Interface mutations in an antibody Fv directed at 8-oxo-dGTP diphosphatase

The target was 8-oxo-dGTP diphosphatase from Alphaproteobacteria: MTDRRIVYVSAGVLMQPDRTLLVARRPAGKAMAGLWELPGGKIEVGETPEEALVRELREEIAVTVHPAKASPLTFASHAYDNFHLVMPVFLVRDWDGEPTPREGQELKFVAPGDLHDLDAPEADLPLFDFIRDFDKAGGFA

The starting Fv, numbered sequentially along each chain, was: VH: EVKLVESGGGLVQPGGSLSLSCAASGFIFDDYGMTWVRQPPGKALEWLALIDELYYQFTTEYSASVKGRFTISRDNSQSILYLQMNALRAEDSATYYCTRALGSSGAPEYWGQGTTLTVSS VL: DIQMTQSPASLSVSVGETVTITCRATKNVKFAVAWYQQKQGRSPQLLVYAADRLADGVPSRFSGSGSGTQFSLRINSLQSEDFGNYYCQHIVYAPFTFGGGTKLEIK

Predicted complex (target, then binder):
Amino acid sequence: MTDRRIVYVSAGVLMQPDRTLLVARRPAGKAMAGLWELPGGKIEVGETPEEALVRELREEIAVTVHPAKASPLTFASHAYDNFHLVMPVFLVRDWDGEPTPREGQELKFVAPGDLHDLDAPEADLPLFDFIRDFDKAGGFA
Amino acid sequence: EVKLVESGGGLVQPGGSLSLSCAASGFIFDDYGMTWVRQPPGKALEWLALIDELYYQFTTEYSASVKGRFTISRDNSQSILYLQMNALRAEDSATYYCTRALGSSGAPEYWGQGTTLTVSS
Amino acid sequence: DIQMTQSPASLSVSVGETVTITCRATKNVKFAVAWYQQKQGRSPQLLVYAADRLADGVPSRFSGSGSGTQFSLRINSLQSEDFGNYYCQHIVYAPFTFGGGTKLEIK
Repeated sequence: MTDRRIVYVSAGVLMQPDRTLLVARRPAGKAMAGLWELPGGKIEVGETPEEALVRELREEIAVTVHPAKASPLTFASHAYDNFHLVMPVFLVRDWDGEPTPREGQELKFVAPGDLHDLDAPEADLPLFDFIRDFDKAGGFA
Repeated sequence: EVKLVESGGGLVQPGGSLSLSCAASGFIFDDYGMTWVRQPPGKALEWLALIDELYYQFTTEYSASVKGRFTISRDNSQSILYLQMNALRAEDSATYYCTRALGSSGAPEYWGQGTTLTVSS
Repeated sequence: DIQMTQSPASLSVSVGETVTITCRATKNVKFAVAWYQQKQGRSPQLLVYAADRLADGVPSRFSGSGSGTQFSLRINSLQSEDFGNYYCQHIVYAPFTFGGGTKLEIK
């Protein structure tokens, strides 16, 4: 058995009042190109998951979120070939600025019921199931 | 301190092969994408190849000019980046730079000092 | 492939002047542009990423701007150490092409 590193990533469900949420697609020619995912990124040494999310949102899409406005929603746990992903996911309903694709990504807002129309990483598929079902149950009301 | 040290450059005949290496230190190697960029004498920079980080499962991309001839790879246990170059041509003569990509933007943030390849009869 | 057209190719200016170097992409690259400085005989160094963010340690007299297909690097109050070559690069998708460079020379 070789070392299996655990990789920690914070992700955000940035939800508008109409209950659409922001997704981002990596450009063609980068790893995982053409796949849609929630915005976010790796948690760095010394950061809380909320701090990492806030930093990544500002860097990737130029929006500002106070850490207290990032509410714990769920987490993803997924085994890849070379590492295990642990991804805390936060609900964000309030932010400053317009989402702007600072890293060349494509951005769009989609309804929870349309998430499965998107090509997505394996780790995100159960997460998209959760979001759709949570919305159907009135969880985002 | 981030350090990148390229080696393996030299003189090669057309059609020959050469392997470059880049010793990396001062950071957790698996966490960063790595690239090769070259510069022919007196000319502009040319991006050659990327090997991405652990999260993206070390997937690779190549410029059309080297695809099929060059192979980027990494030894994550030793923190070494490689470029295997085959079927070398005179136009491959250049200084070759190892770079570490800047986090989420992907821009080459740190650059080595370069190693020089000359392809000549 | 996305091509980056950089202008001017060279510029002769005096210490203390302000210069602007431009870069045009053949397709929309949004904000995914970086700028590099390369002094004679040295490796390139990152100056600006994401169109307008200064890399750590870069003096505030440097600034980047633009989005979409048009980008600029501005250097206020040139210093003697600022002379050299400048390159832009898009970082949207492979190949991540560079501009042709701008040589900034002392007048």

All structures and outcomes described here were predicted by computation, and none was measured.

1. The first candidate, light K30S, replaced a lysine that lay against target Pro101 and Gly104 and hydrogen-bonded to the Gln105 backbone. The mutation was a predicted gain for binding, and this candidate became the template for further changes. Serine contacted target Arg102 and bonded to the Gly104 backbone. Removing a positive charge near that arginine probably helped.

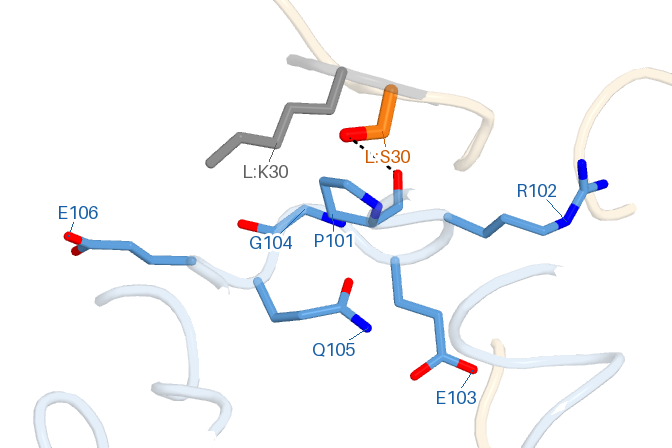
Light K30S beside target Pro101 to Glu106, with the old side chain gray, the new one orange and target residues blue. The close-ups each come from a single predicted structure, whose polar contacts are dashed; the description keeps to bonds found in a majority of the models.

2. Light A50D changed an alanine whose backbone hydrogen-bonded to target Arg102. The target was predicted to find this Fv an essentially unchanged partner, and the template stood. The bond persisted, and repulsion from nearby target Glu103 may have offset any attraction to the arginine.

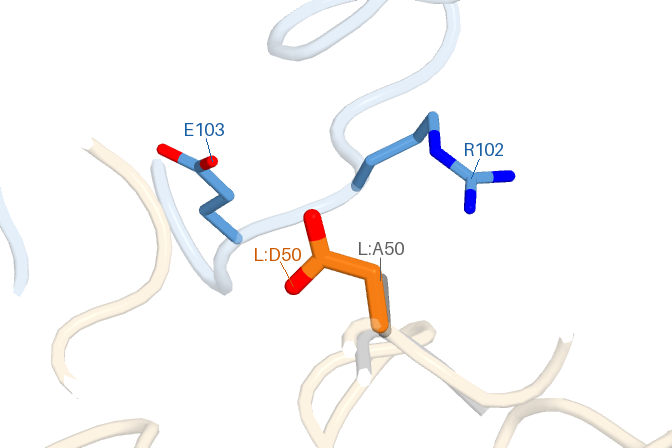
Light A50D with target Arg102 and Glu103.

3. Heavy Q57I/light V92E altered a glutamine grazing target Tyr80 and Phe83 and a valine grazing Pro27, Lys30 and Gly104. Binding was expected to be much weaker than the template's. Both replacements remained marginal contacts, but light Ser30 lost its hold on target Arg102 and Gly104. Other contacts formed, so the size of the loss was not readily explained.

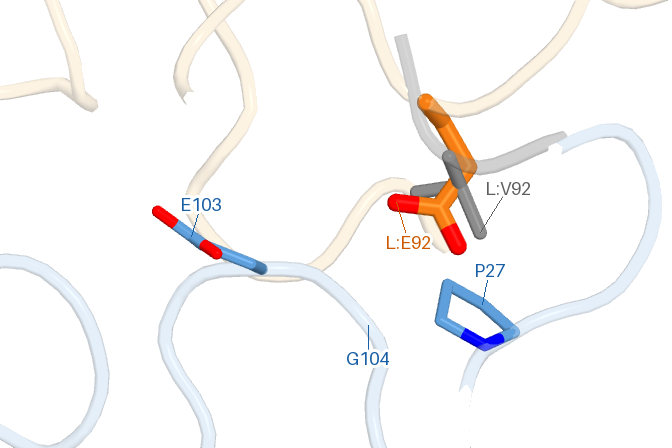
Light V92E with target Pro27, Glu103 and Gly104.

4. Heavy D30S/L54G replaced an aspartate that scarcely reached target Arg5 and a leucine nestled against Arg5, Val7, Asn82 and Phe83. The pair amounted to a large predicted loss for binding. The complex could not be modelled reliably. Glycine may have emptied a hydrophobic contact and loosened the loop, although neither mutation was tested alone.

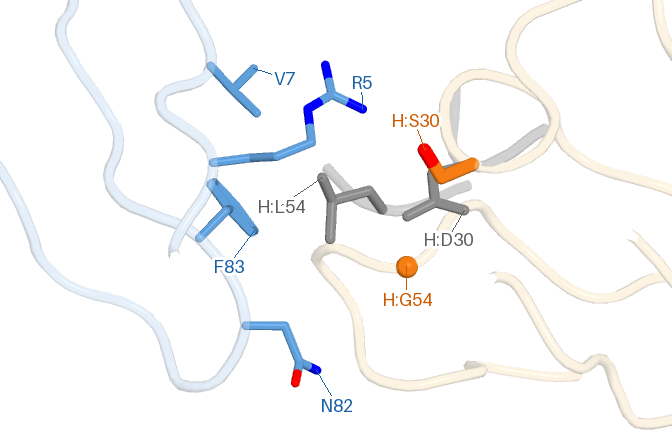
Heavy D30S/L54G laid onto the template's pose, with target Arg5, Val7, Asn82 and Phe83.

5. Heavy D31F/light D52N changed aspartates that formed salt bridges with target Arg5 and Arg102, respectively. The resulting Fv was modelled as a far looser partner. Phenylalanine retained a backbone hydrogen bond to target Lys42, and asparagine hydrogen-bonded to Arg102. Losing both charge pairs was the likely cost, even though heavy Asp30 took over the bridge to Arg5.

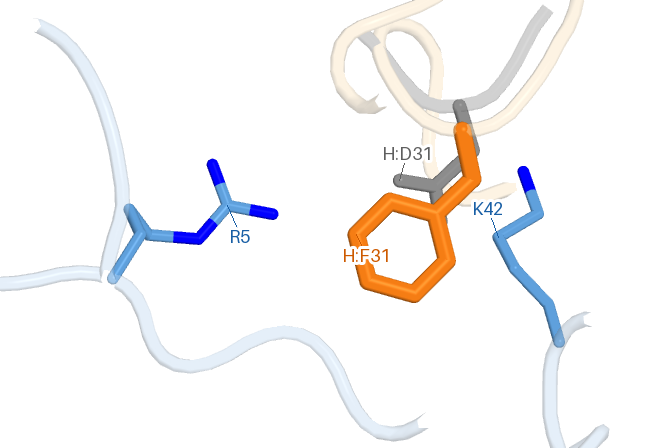
Heavy D31F with target Arg5 and Lys42.

6. Heavy D52G/light Y93E replaced an aspartate lacking any stable target contact and a tyrosine resting on target Pro27, Ala28 and Gly29. Expected binding was on par with that of the template, which was retained. Glycine made no lasting contact and glutamate only brushed the target, suggesting that the tyrosine's packing was dispensable.

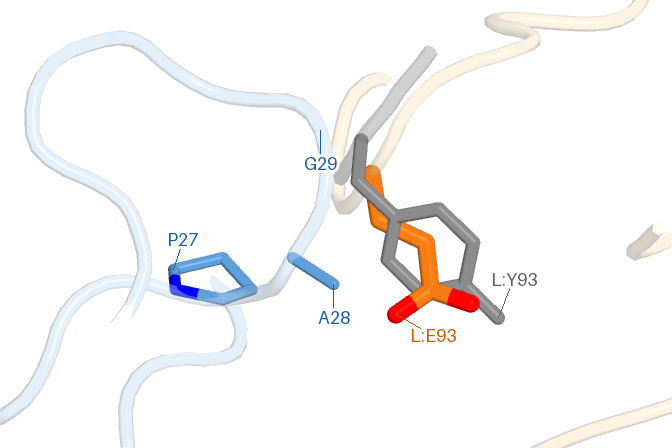
Light Y93E with target Pro27, Ala28 and Gly29.

7. Heavy D31M/light D52N again changed the aspartates paired with target Arg5 and Arg102. This was a computed loss for binding. Methionine lay against target Lys42 and asparagine hydrogen-bonded to Arg102, while heavy Asp30 again bridged to Arg5. Methionine seemed better tolerated than phenylalanine, but neutral contacts apparently could not replace the original salt bridges.

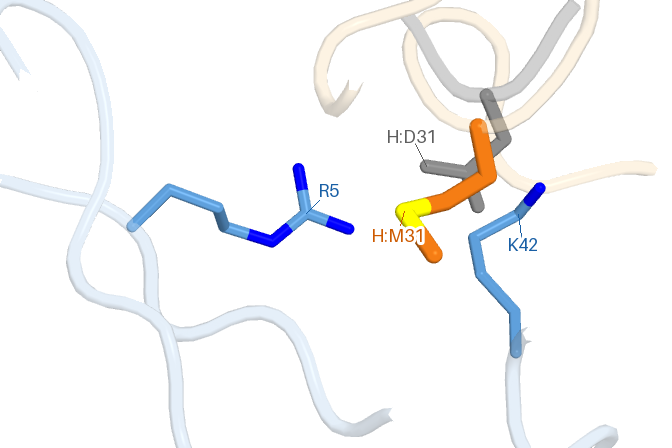
Heavy D31M with target Arg5 and Lys42.

8. Heavy L54A/light R53I shortened the leucine on target Arg5, Val7, Asn82 and Phe83 and replaced an arginine near the like-charged target Arg58 and Arg102. The target was predicted to find this candidate a much looser partner. No dependable binding geometry emerged. Any relief of repulsion was perhaps outweighed by lost leucine packing.

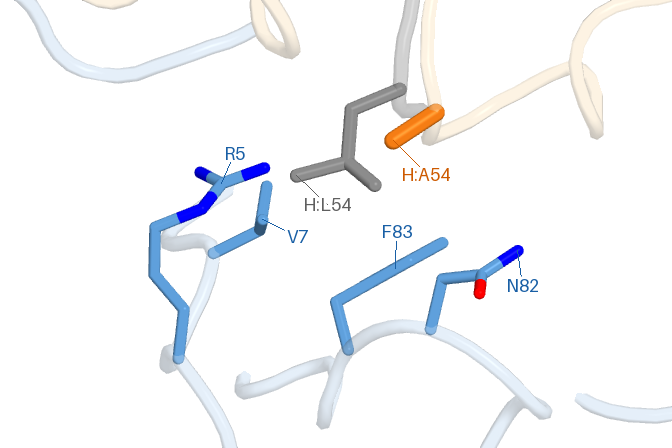
Heavy L54A with target Arg5, Val7, Asn82 and Phe83.

9. Heavy Y55S/F58P changed a tyrosine seated on target Val9 and Phe83 and a phenylalanine that skimmed Asn82. Binding was expected to fall far below the template's, and the Fv could not be placed with confidence. Serine may have surrendered hydrophobic contact, proline may have distorted the loop, or both.

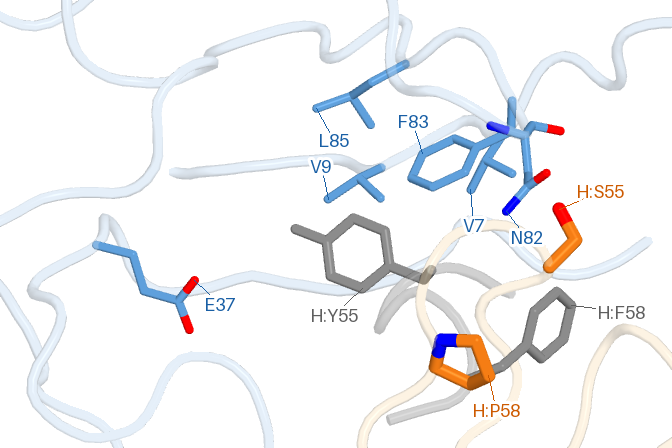
Heavy Y55S/F58P laid onto the template's pose, with target residues including Val9, Asn82 and Phe83.

10. Heavy Y56E replaced a tyrosine that hydrogen-bonded to target Arg26 and packed against Arg26 and Ala31. This single mutation was a large predicted loss for binding. Its new contacts could not be established, but an opposite charge appeared to be no substitute for the aromatic ring and hydroxyl beside that arginine.

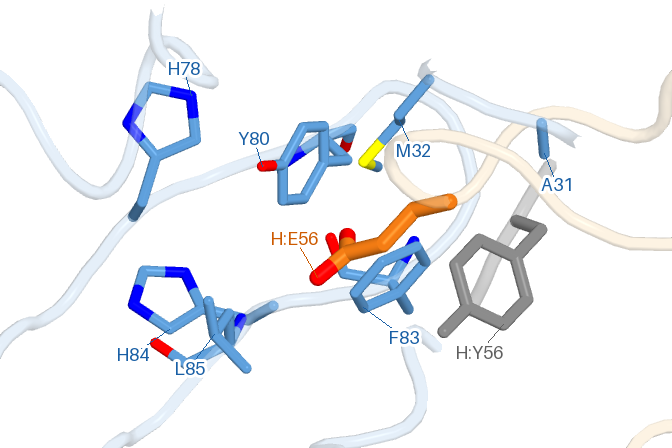
Heavy Y56E laid onto the template's pose, with target residues including Ala31, Met32 and Tyr80.

11. Heavy Y55E/light D52E altered the tyrosine on target Val9 and Phe83 and the aspartate paired with Arg102. Together they made the Fv a looser partner in the prediction. Light Glu52 preserved the salt bridge, whereas heavy Glu55 barely reached target Val9, Lys42 and Phe83. Placing a charge at this largely hydrophobic patch was the likelier cause.

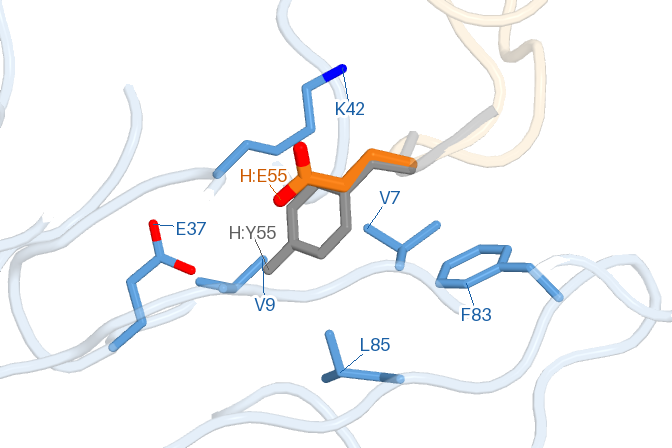
Heavy Y55E with target residues including Val9, Glu37, Lys42 and Phe83.

12. Heavy Y55L/light Y93E replaced two tyrosines, the first on target Val9 and Phe83, the second on Pro27 to Gly29. Binding was expected to be stronger than the template's, and both mutations were carried forward. Leucine kept both contacts and added target Lys42, while glutamate touched the target only lightly. A better hydrophobic fit was plausible, though leucine's contribution was not isolated.

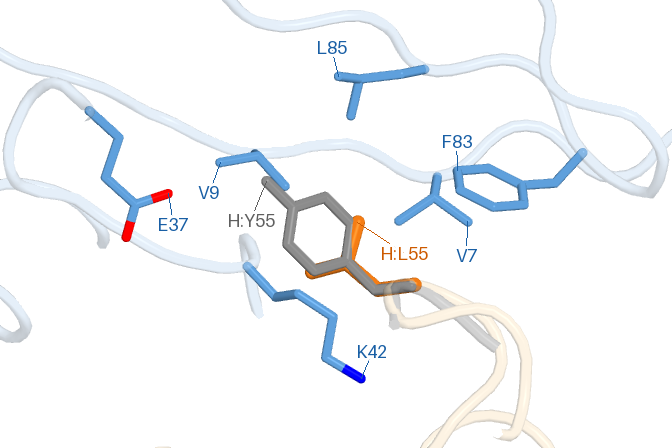
Heavy Y55L with target residues including Val9, Glu37, Lys42 and Phe83.

13. Light F31A/A94S changed a phenylalanine that packed against target Arg102 and shared a backbone hydrogen bond with it, and an alanine grazing Ala28 and Gly29. The pair was a predicted gain for binding and entered the template. Alanine preserved both Arg102 interactions, suggesting that the ring was unnecessary. Serine settled against target Gly29 with a backbone-to-backbone bond, and heavy Gln57 gained packing against target Tyr80. Either mutation could have been responsible.

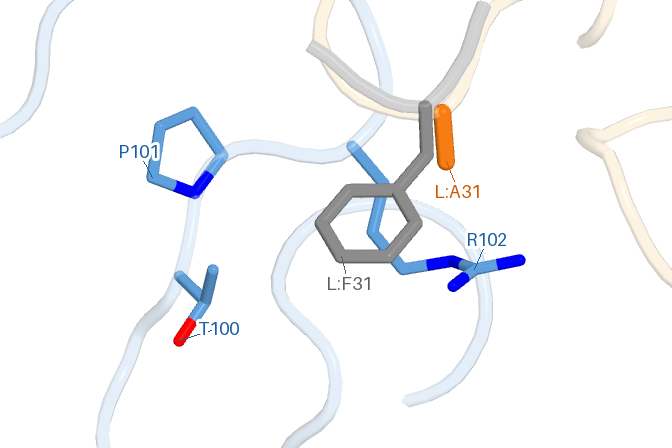
Light F31A with target Thr100, Pro101 and Arg102.

14. Heavy L54K/light S94T replaced the leucine on target Arg5, Asn82 and Phe83 and the serine bonded to Gly29. The target was expected to find this Fv a looser partner. Threonine still packed against and bonded to Gly29. Lysine retained only the Phe83 packing and brought positive charge close to Arg5, which probably explained the decline.

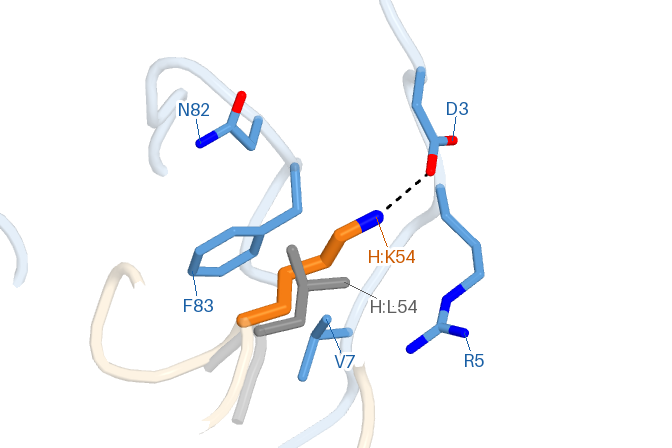
Heavy L54K with target Asp3, Arg5, Val7, Asn82 and Phe83.

15. Heavy L54A/S104F changed the same leucine and a serine hydrogen-bonded to target Glu59. Predicted binding was far weaker than the template's. Alanine reached only target Phe83, while phenylalanine exchanged the hydrogen bond for contact with Arg26 and Glu103. Reduced packing at heavy position 54 and the missing bond may both have contributed.

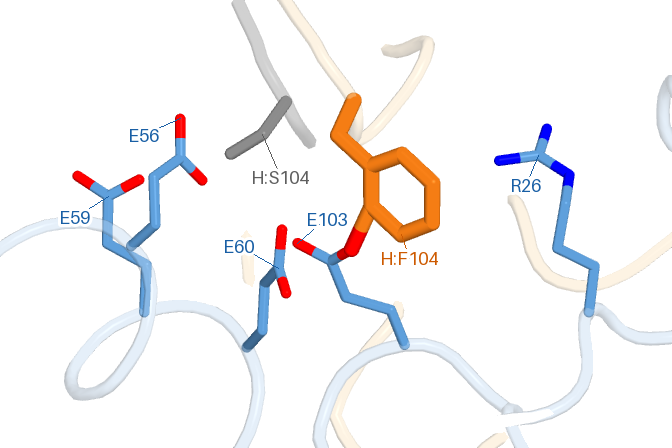
Heavy S104F with target residues including Arg26, Glu59 and Glu103.

16. Light S30Q lengthened a serine that bonded to the backbone of target Pro101 and Gly104 and lay against Arg102 and Glu103. The mutation made little predicted difference to binding, so serine stayed. Glutamine hydrogen-bonded along the target backbone from Arg102 to Gln105, but the cost of ordering a longer side chain may have cancelled the benefit.

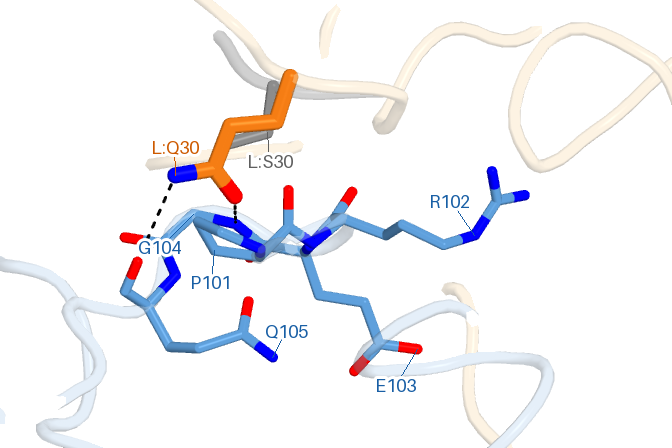
Light S30Q with target Pro101 to Gln105.

17. Heavy D52P/light F96S replaced an aspartate just touching target Ala31 and a phenylalanine packed against target Lys30. The mutated Fv was modelled as a much looser partner. Neither new residue held a steady contact, and heavy Glu61 came away from target Gly29. Lost aromatic packing and loop strain from proline were both possible causes.

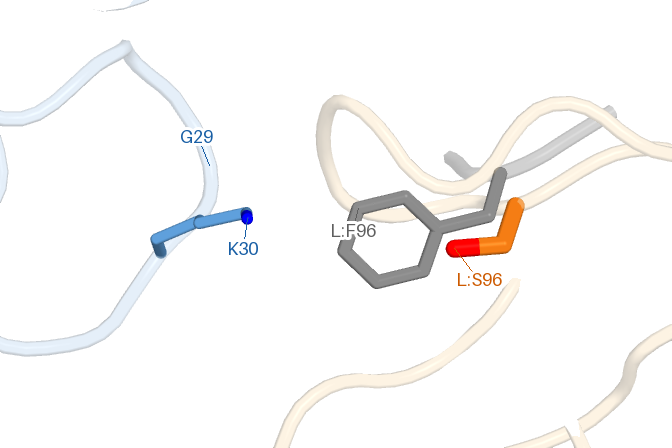
Light F96S with target Gly29 and Lys30.

The best design was candidate 13, which carried heavy Y55L and light K30S/F31A/Y93E/A94S and was predicted to bind far better than the starting Fv.

Its sequence was: VH: EVKLVESGGGLVQPGGSLSLSCAASGFIFDDYGMTWVRQPPGKALEWLALIDELLYQFTTEYSASVKGRFTISRDNSQSILYLQMNALRAEDSATYYCTRALGSSGAPEYWGQGTTLTVSS VL: DIQMTQSPASLSVSVGETVTITCRATKNVSAAVAWYQQKQGRSPQLLVYAADRLADGVPSRFSGSGSGTQFSLRINSLQSEDFGNYYCQHIVESPFTFGGGTKLEIK

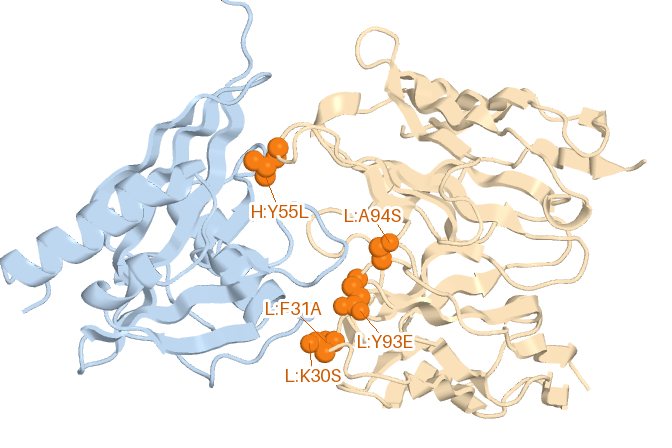
The final complex, with the target pale blue, the binder pale orange and side chains differing from the start as orange spheres.

On the heavy chain, the predictions favored leucines at positions 54 and 55 against the patch around target Phe83, and tyrosine at 56 against target Arg26. They also favored keeping acidic residues at heavy 31 and light 52, opposite target Arg5 and Arg102, and heavy Ser104 beside target Glu59. Heavy Glu53 bridged to target Lys42 but was never varied.

On the light chain, they favored a neutral polar residue at position 30, small residues at 31 and 94 making backbone bonds to target Arg102 and Gly29, and phenylalanine at 96 against target Lys30. Most of these preferences rested on paired mutations and were correspondingly tentative. The predictions argued against shrinking heavy 54 or 55 to very small residues, placing charges at heavy 54 to 56, neutralizing the salt bridges and, less certainly, introducing proline into that heavy-chain loop.